Mutations at an antibody interface with a PepSY-like domain protein

The target was a beta-lactamase-inhibitor-like PepSY-like domain-containing protein: MKKVVLTIAIILGGLTAQAFTPAANQSKIIKIAQEEYKEIEVSKLPTAVTDAVQKDFAGAKISKAYVNEKGEYKLEISKDGAEKTLYADKDGNWIKKQ

The starting binder was an antibody Fv: VH: QVQLQESGPGLVAPSQSLSITCTVSGFSLTVYPVNWVRQPPGKGLEWLGMIFDEEYIDYNSALKSRLSISKDNSKSQVFLKMNSLHTDDTARYYCARQRLGLLDYWGQGTTVTVSS VL: DIVLTQSPASLSASVGETVTITCRASGNINGYLAWYQQKQGKSPQLLVYYANKLEDGVPSRFSGSGSGTQYSLKINSLQPDDFGSYYCQHFYDFPFTFGGGTKLEIK

In silico complex, binder last:
């Protein structure tokens, strides 16, 4: 009884949102968090990603790099004064823009 | 299976414009650059240009003023346009897929003859 | 632009001979060089990439070598299927460029 009462009180006292969040909403929240890109140093990019930029887009410079929890990379690059965004997986394959 | 197929006008008069369509299948234009290459009769290969998207296009330096490359991702088509044609533009025109700088799949090519 | 000078422009050889084709770049291309084979009336096909790596399905009698500005394609023990044209191409910088080609003919 005391552990069950404490558990119920924690769940109810924890804003009940965690206890009553539908499984579909939790799945959506987890998916959004996995797709959120966080900035990393360019030096932390996989060699396969930097290699793909060099080989497919000769002369381009990577100015900013980001990674999400799925292991996908977002690259801000410049080439001939134009800036643009590329997306790649950890193996240096280009992927569709999100 | 990856395929590329060129379709062009065949015969074009001098001073007119050339338009060639490359239709691709087995891969997405959103993730692979496509290149254009031509070959005059009995001569070598000449690189014309590359497109990844509308902001990533590069051209042969000598032909740049006459060339335009574009694409339509939803139709899986890449377009080559060349203005102010001369008889020297007579060639077989190829499109090819780019992967890590390499032209790994080629179309069969389409012959364009520039003649009066 | 980087210019690739290919030698020889044409070459006659017999089945079973060994031949070497050279490709000289006007500037350092760091091994960013490919070799393409084109048989009569056909589209080019990737043969060797990154100077010395064979594309899948290419016989081991083909070999690429070189670094910096000087590159070679060697074909040991020529077979009838090896006759055609060979082109080097760099992808070190835009524009990409091809060598002038080497036509390999049966003697």

All structures and outcomes here were computed, and real binding may differ. Numbering is sequential along each chain; binder residues carry the prefix VH or VL, and unprefixed residues belong to the target.

The site comprised a helix bearing A52, Q54, K55 and D56, the following loop at F57 and A58, strand residues including I77, K79, K84 and L86, and a loop around W94. VH CDR3 and VL tyrosines met the helix, VH CDR2 covered F57 and the strands, and VH CDR1 reached the W94 loop.

VH E55->A + VH G101->L made predicted binding much weaker than in the starting parent. VH E55 had lain against K84, and the VH G101 backbone had hydrogen-bonded to the K55 backbone and to D56. Leucine may have crowded this close approach to the helix, but the design had no reliable pose in which to check.

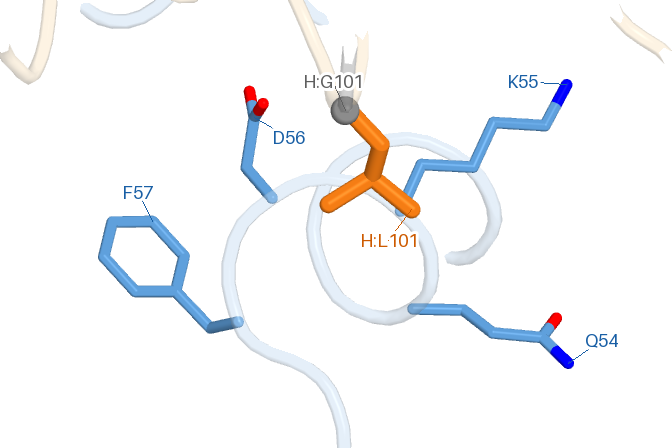
VH G101->L overlaid on the parent pose near target Q54, K55, D56 and F57, with the old residue gray, the new orange and the target blue. Here and below, any dashes link polar atoms that lie close in one sampled model; the discussion ignores those that don't recur across predictions.

VL Y32->D + VL Y50->W was computed to be highly unfavorable. Both tyrosines had rested against K55, and VL Y32 had also hydrogen-bonded to Q54. No dependable complex emerged. Aspartate offered an opposite charge to the lysine, but the pair may have fitted poorly around its aliphatic stem.

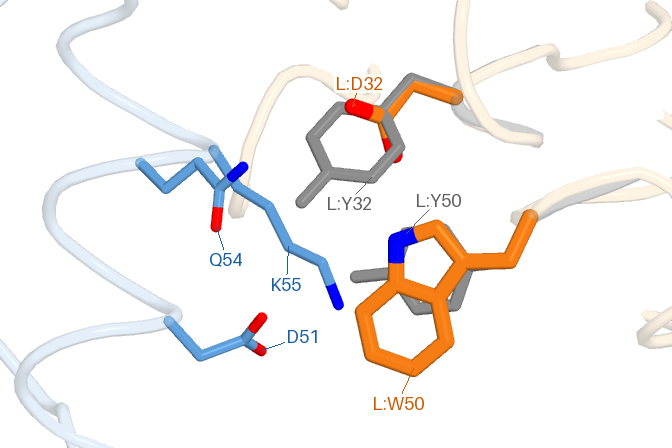
VL Y32->D + VL Y50->W on the parent pose, beside target D51, Q54 and K55.

For VH F52->L + VH D58->W, the predicted effect was strongly negative. In the parent, VH F52 contacted the hydrophobic F57 and L86, while VH D58 formed a salt bridge with K79. The mutations removed that ring and that charge together, and the binder's placement became uncertain.

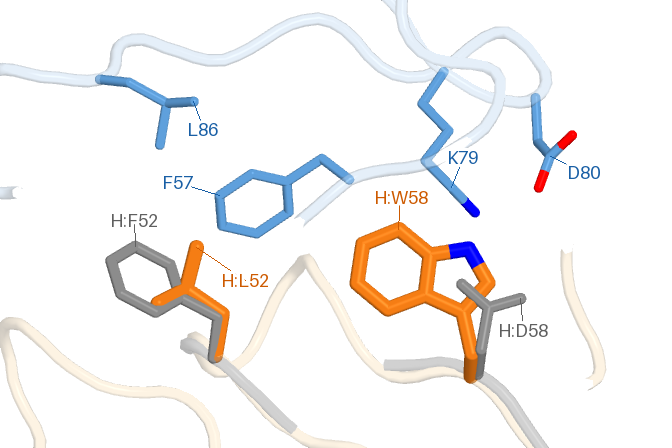
VH F52->L + VH D58->W on the parent pose, with target F57, K79, D80 and L86.

VH V31->P + VL F94->L was predicted to weaken binding greatly. VH V31 had touched W94 and I95, and VL F94 had covered F57, A58 and K79. The new contacts could not be resolved. Proline may have distorted VH CDR1, or leucine may have covered too little surface.

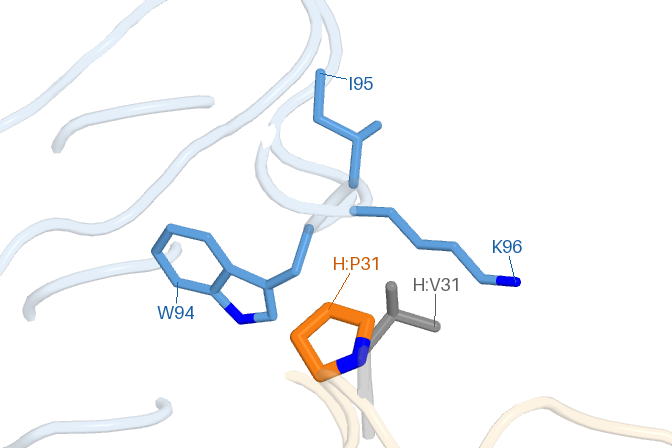
VH V31->P on the parent pose, near target W94, I95 and K96.

Predicted binding was much weaker with VH F52->Q + VL Y32->F. Glutamine put a polar amide where a ring had met F57 and L86, and phenylalanine lacked the hydroxyl available for bonding to Q54. Lost hydrophobic packing was a plausible cause, although no trustworthy pose was obtained.

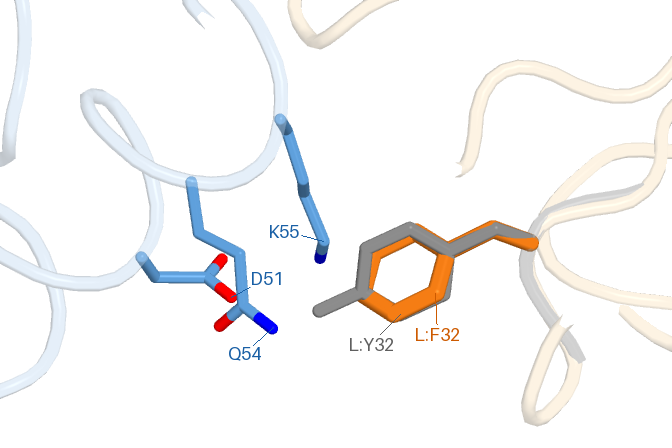
VL Y32->F on the parent pose, near target D51, Q54 and K55.

VH V31->N + VH R99->K was predicted to strengthen binding, and this design became the parent. VH N31 traded nonpolar contact with W94 and I95 for a hydrogen bond to the W94 backbone. VH K99, like the arginine, only grazed D56, and VH E55 lost its packing against K84. An amide plausibly suited the accessible backbone of the target loop, though neither mutation was tested alone.

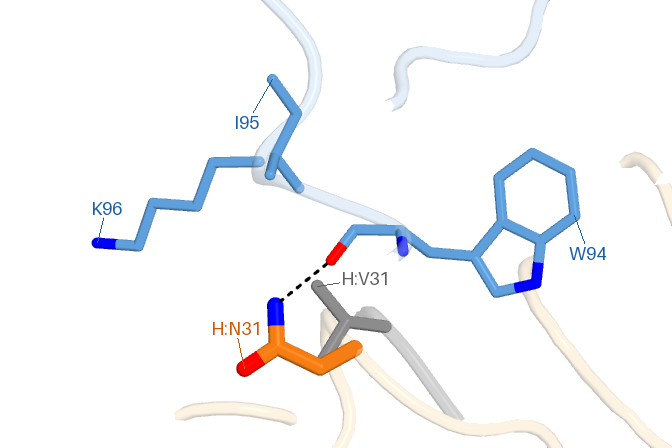
VH V31->N beside target W94, I95 and K96.

VH D58->E + VL D93->S had a positive predicted effect, and both mutations were carried forward. VH E58 kept the salt bridge with K79, VL S93 remained at the fringe near A58, and VH T30 lost contact with K96. Glutamate's longer reach or the removal of a peripheral charge may have helped, but the contacts did not explain the gain.

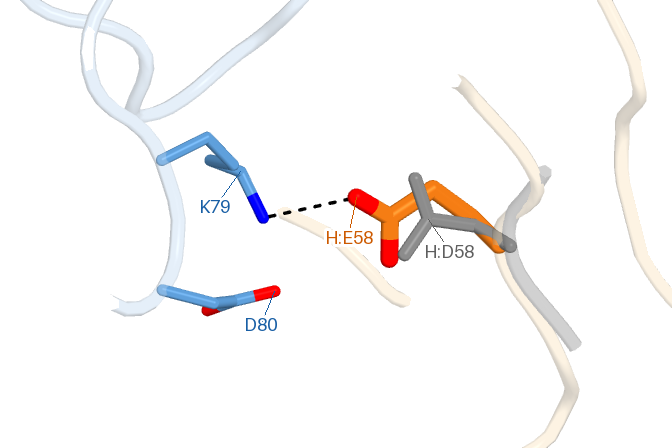
VH D58->E with target K79 and D80.

VH Y56->K + VL F94->W was computed to be very unfavorable. VH Y56 had lain on F57 and I77, and VL F94 on F57 and A58; their replacements could not be placed reliably. Lysine probably suited a hydrophobic patch flanked by K79 and K84 poorly, and tryptophan may have been too bulky.

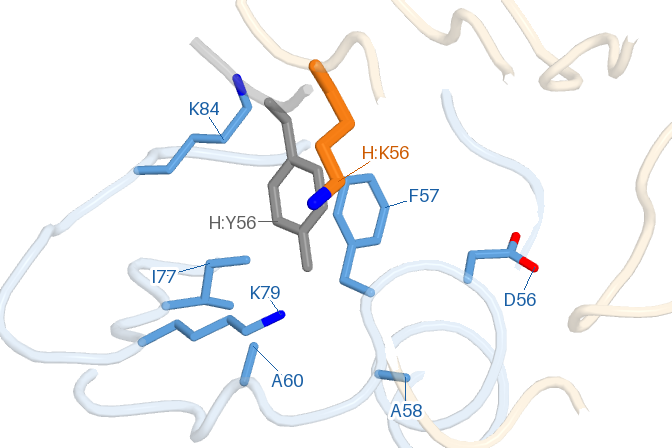
VH Y56->K among target residues including F57, I77, K79 and K84.

With VH L100->E + VL Y92->W, predicted binding was far weaker. VH E100 retained the backbone hydrogen bond to D56 and contact with K55, but lost leucine's packing on A52. VL W92 stayed marginal to the interface. This suggested a cost for replacing nonpolar contact with a carboxylate near the acidic D56.

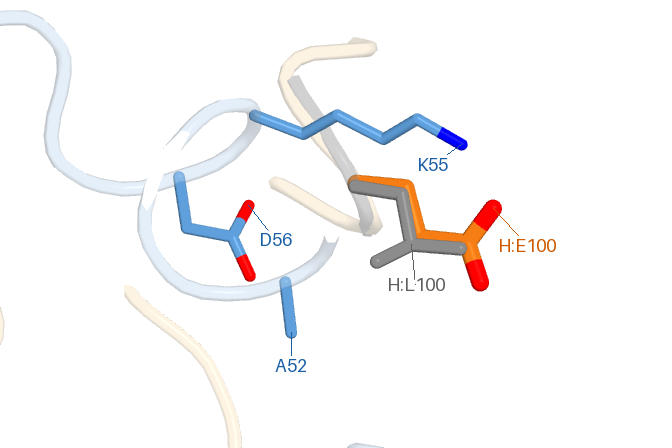
VH L100->E against target A52, K55 and D56.

The predicted effect of VH Y56->H + VL F94->M was negative. VH H56 kept F57 but lost I77, while VL M94 kept A58 but lost F57. The binder shifted, gaining packing on D56 and a salt bridge from VH D53 to K84. It gave up the VH N31 bond to W94 and the contacts of VH M50 with F57 and VH F52 with L86. The gains apparently did not repay the reduced hydrophobic coverage.

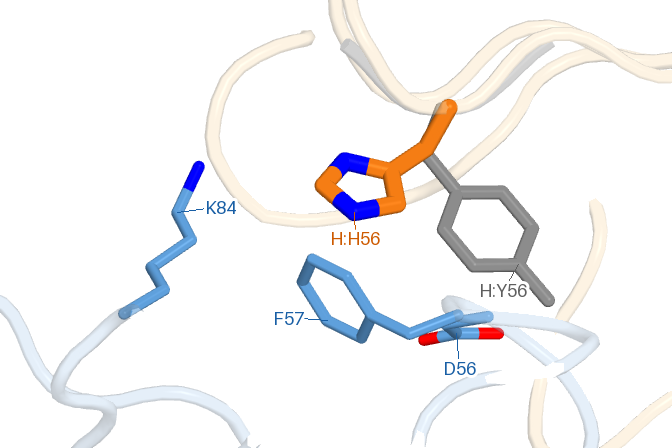
VH Y56->H near target D56, F57 and K84, with the parent overlaid on the new pose.

VH N31->I + VH G101->K was predicted to weaken binding sharply. Isoleucine could not make asparagine's side-chain hydrogen bond to W94, and lysine added bulk and positive charge where the glycine backbone had met K55 and D56. Either could have been responsible, since no credible pose resulted.

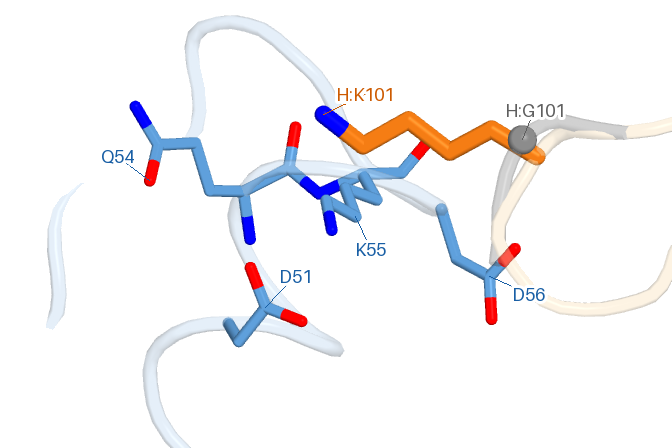
VH G101->K on the parent pose, with target D51, Q54, K55 and D56.

VH Y56->F + VL Y32->L gave stronger predicted binding and became the next parent. VH F56 kept F57 and I77 and added K84 and L86, while VH E55 gained a hydrogen bond to the T85 backbone. VL L32 still touched K55 but no longer engaged Q54, so that hydrogen bond appeared dispensable. Removing the hydroxyl may have let the VH ring settle further into the hydrophobic patch, although the mutations were not separated.

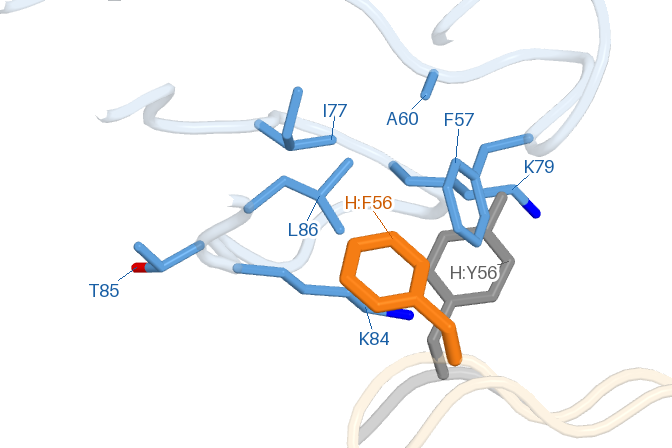
VH Y56->F among target residues including F57, I77, K84, T85 and L86.

VH E58->V + VL F96->Y was computed to be unfavorable. Valine lost the K79 salt bridge and made no lasting contact in its place. VL Y96 gave up packing on A58 and only brushed K55 and D56. The VH E55 bond to T85 and the VH F56 contact with L86 also disappeared, suggesting that VH CDR2 sat less snugly on the strands.

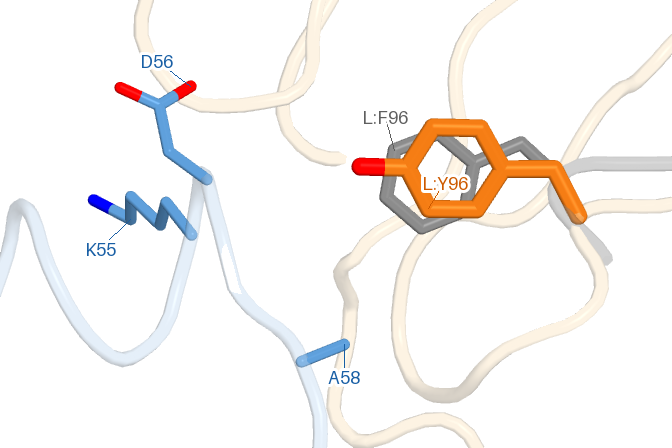
VL F96->Y near target K55, D56 and A58.

VL F91->L + VL F96->I left predicted binding about unchanged, and the parent was retained. VL L91, like the phenylalanine, made only glancing contact with K55 and A58. VL I96 no longer held A58, and VL L32 lost its packing on K55. These rings therefore seemed to contribute little that aliphatic residues could not.

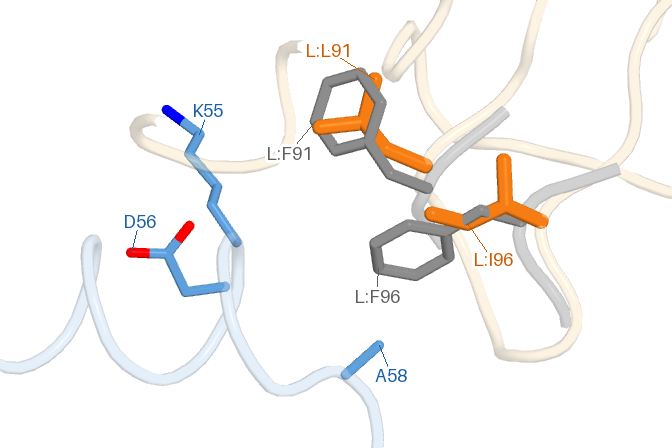
VL F91->L + VL F96->I with target K55, D56 and A58.

For VH E58->W + VH K99->H, the predicted effect was roughly neutral, and neither mutation was kept. VH W58 replaced the salt bridge with packing on F57 and K79 and removed a negative charge near D80; VH H99 remained peripheral. VH E55 exchanged its hydrogen bonds with K84 and T85 for a K84 salt bridge, while VH F56 reached T85 and VL F91 reached K55. New packing apparently offset the lost bonds. Tolerance of this tryptophan pointed to VH F52->L as the likelier liability in the earlier pairing, although the parents differed.

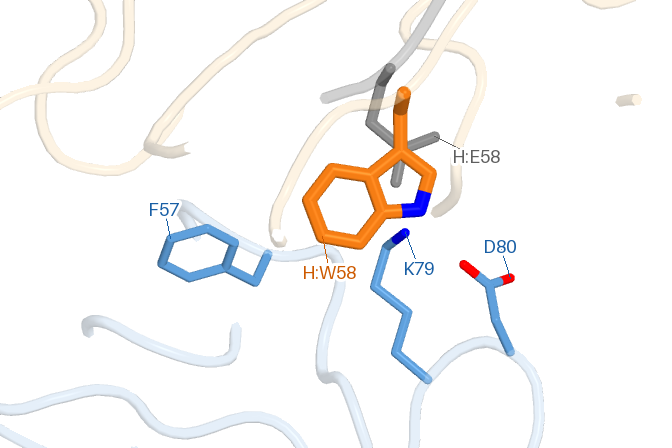
VH E58->W beside target F57, K79 and D80.

VH Q98->H + VH G101->Y made predicted binding much weaker. VH Q98 had hydrogen-bonded to the backbone and side chain of D56, which also accepted a bond from the VH G101 backbone. No reliable complex was found. The rings probably disrupted this close polar network.

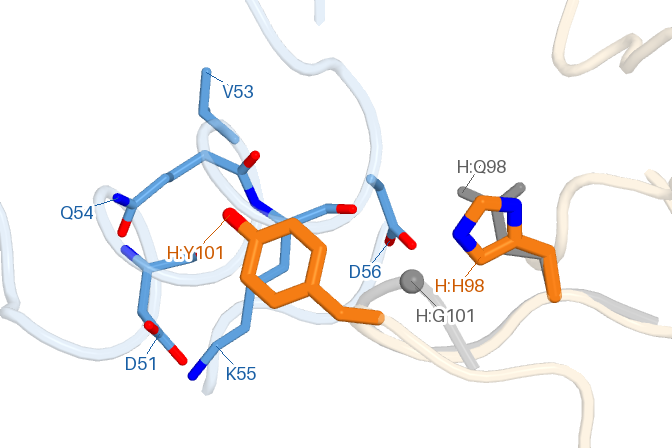
VH Q98->H + VH G101->Y on the parent pose, near target residues including Q54, K55 and D56.

The best design combined VH V31->N + VH Y56->F + VH D58->E + VH R99->K + VL Y32->L + VL D93->S. Its interface was modelled with confidence, and its predicted binding was far stronger than that of the starting Fv.

Its sequence was: VH: QVQLQESGPGLVAPSQSLSITCTVSGFSLTNYPVNWVRQPPGKGLEWLGMIFDEEFIEYNSALKSRLSISKDNSKSQVFLKMNSLHTDDTARYYCARQKLGLLDYWGQGTTVTVSS VL: DIVLTQSPASLSASVGETVTITCRASGNINGLLAWYQQKQGKSPQLLVYYANKLEDGVPSRFSGSGSGTQYSLKINSLQPDDFGSYYCQHFYSFPFTFGGGTKLEIK

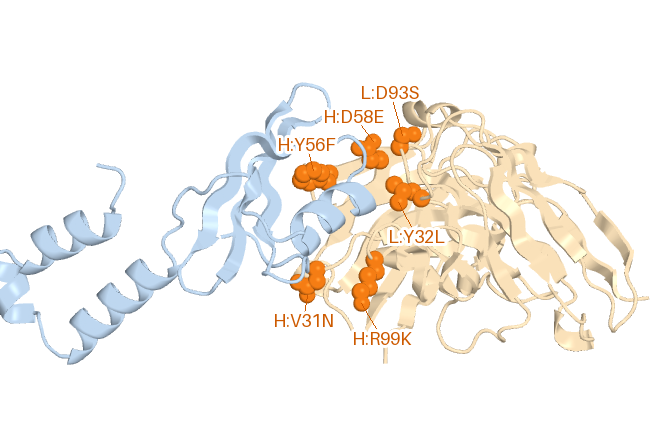
The whole final complex, with the target pale blue, the binder pale orange and side chains that differ from the start as orange spheres.

Overall, with the caveat that mutations were tested in pairs, the predictions favored aromatic coverage of the hydrophobic surface at F57, A58, I77 and L86, supplied by VH F52, VH F56 and VL F94. At the helix they favored hydrogen bonds to D56 from VH Q98 and the VH CDR3 backbone, with nonpolar VH L100 against A52 and no side chain at VH G101. Around this core, they favored an amide at VH 31 for the W94 backbone and a residue at VH 58 able to engage K79 by charge or by packing. Aliphatic residues were tolerated at VL 32, VL 91 and VL 96. The changes to avoid, on these predictions, were bulk at VH 101, charge at VH 56 or VH 100, and replacement of the phenylalanines at VH 52 and VL 94.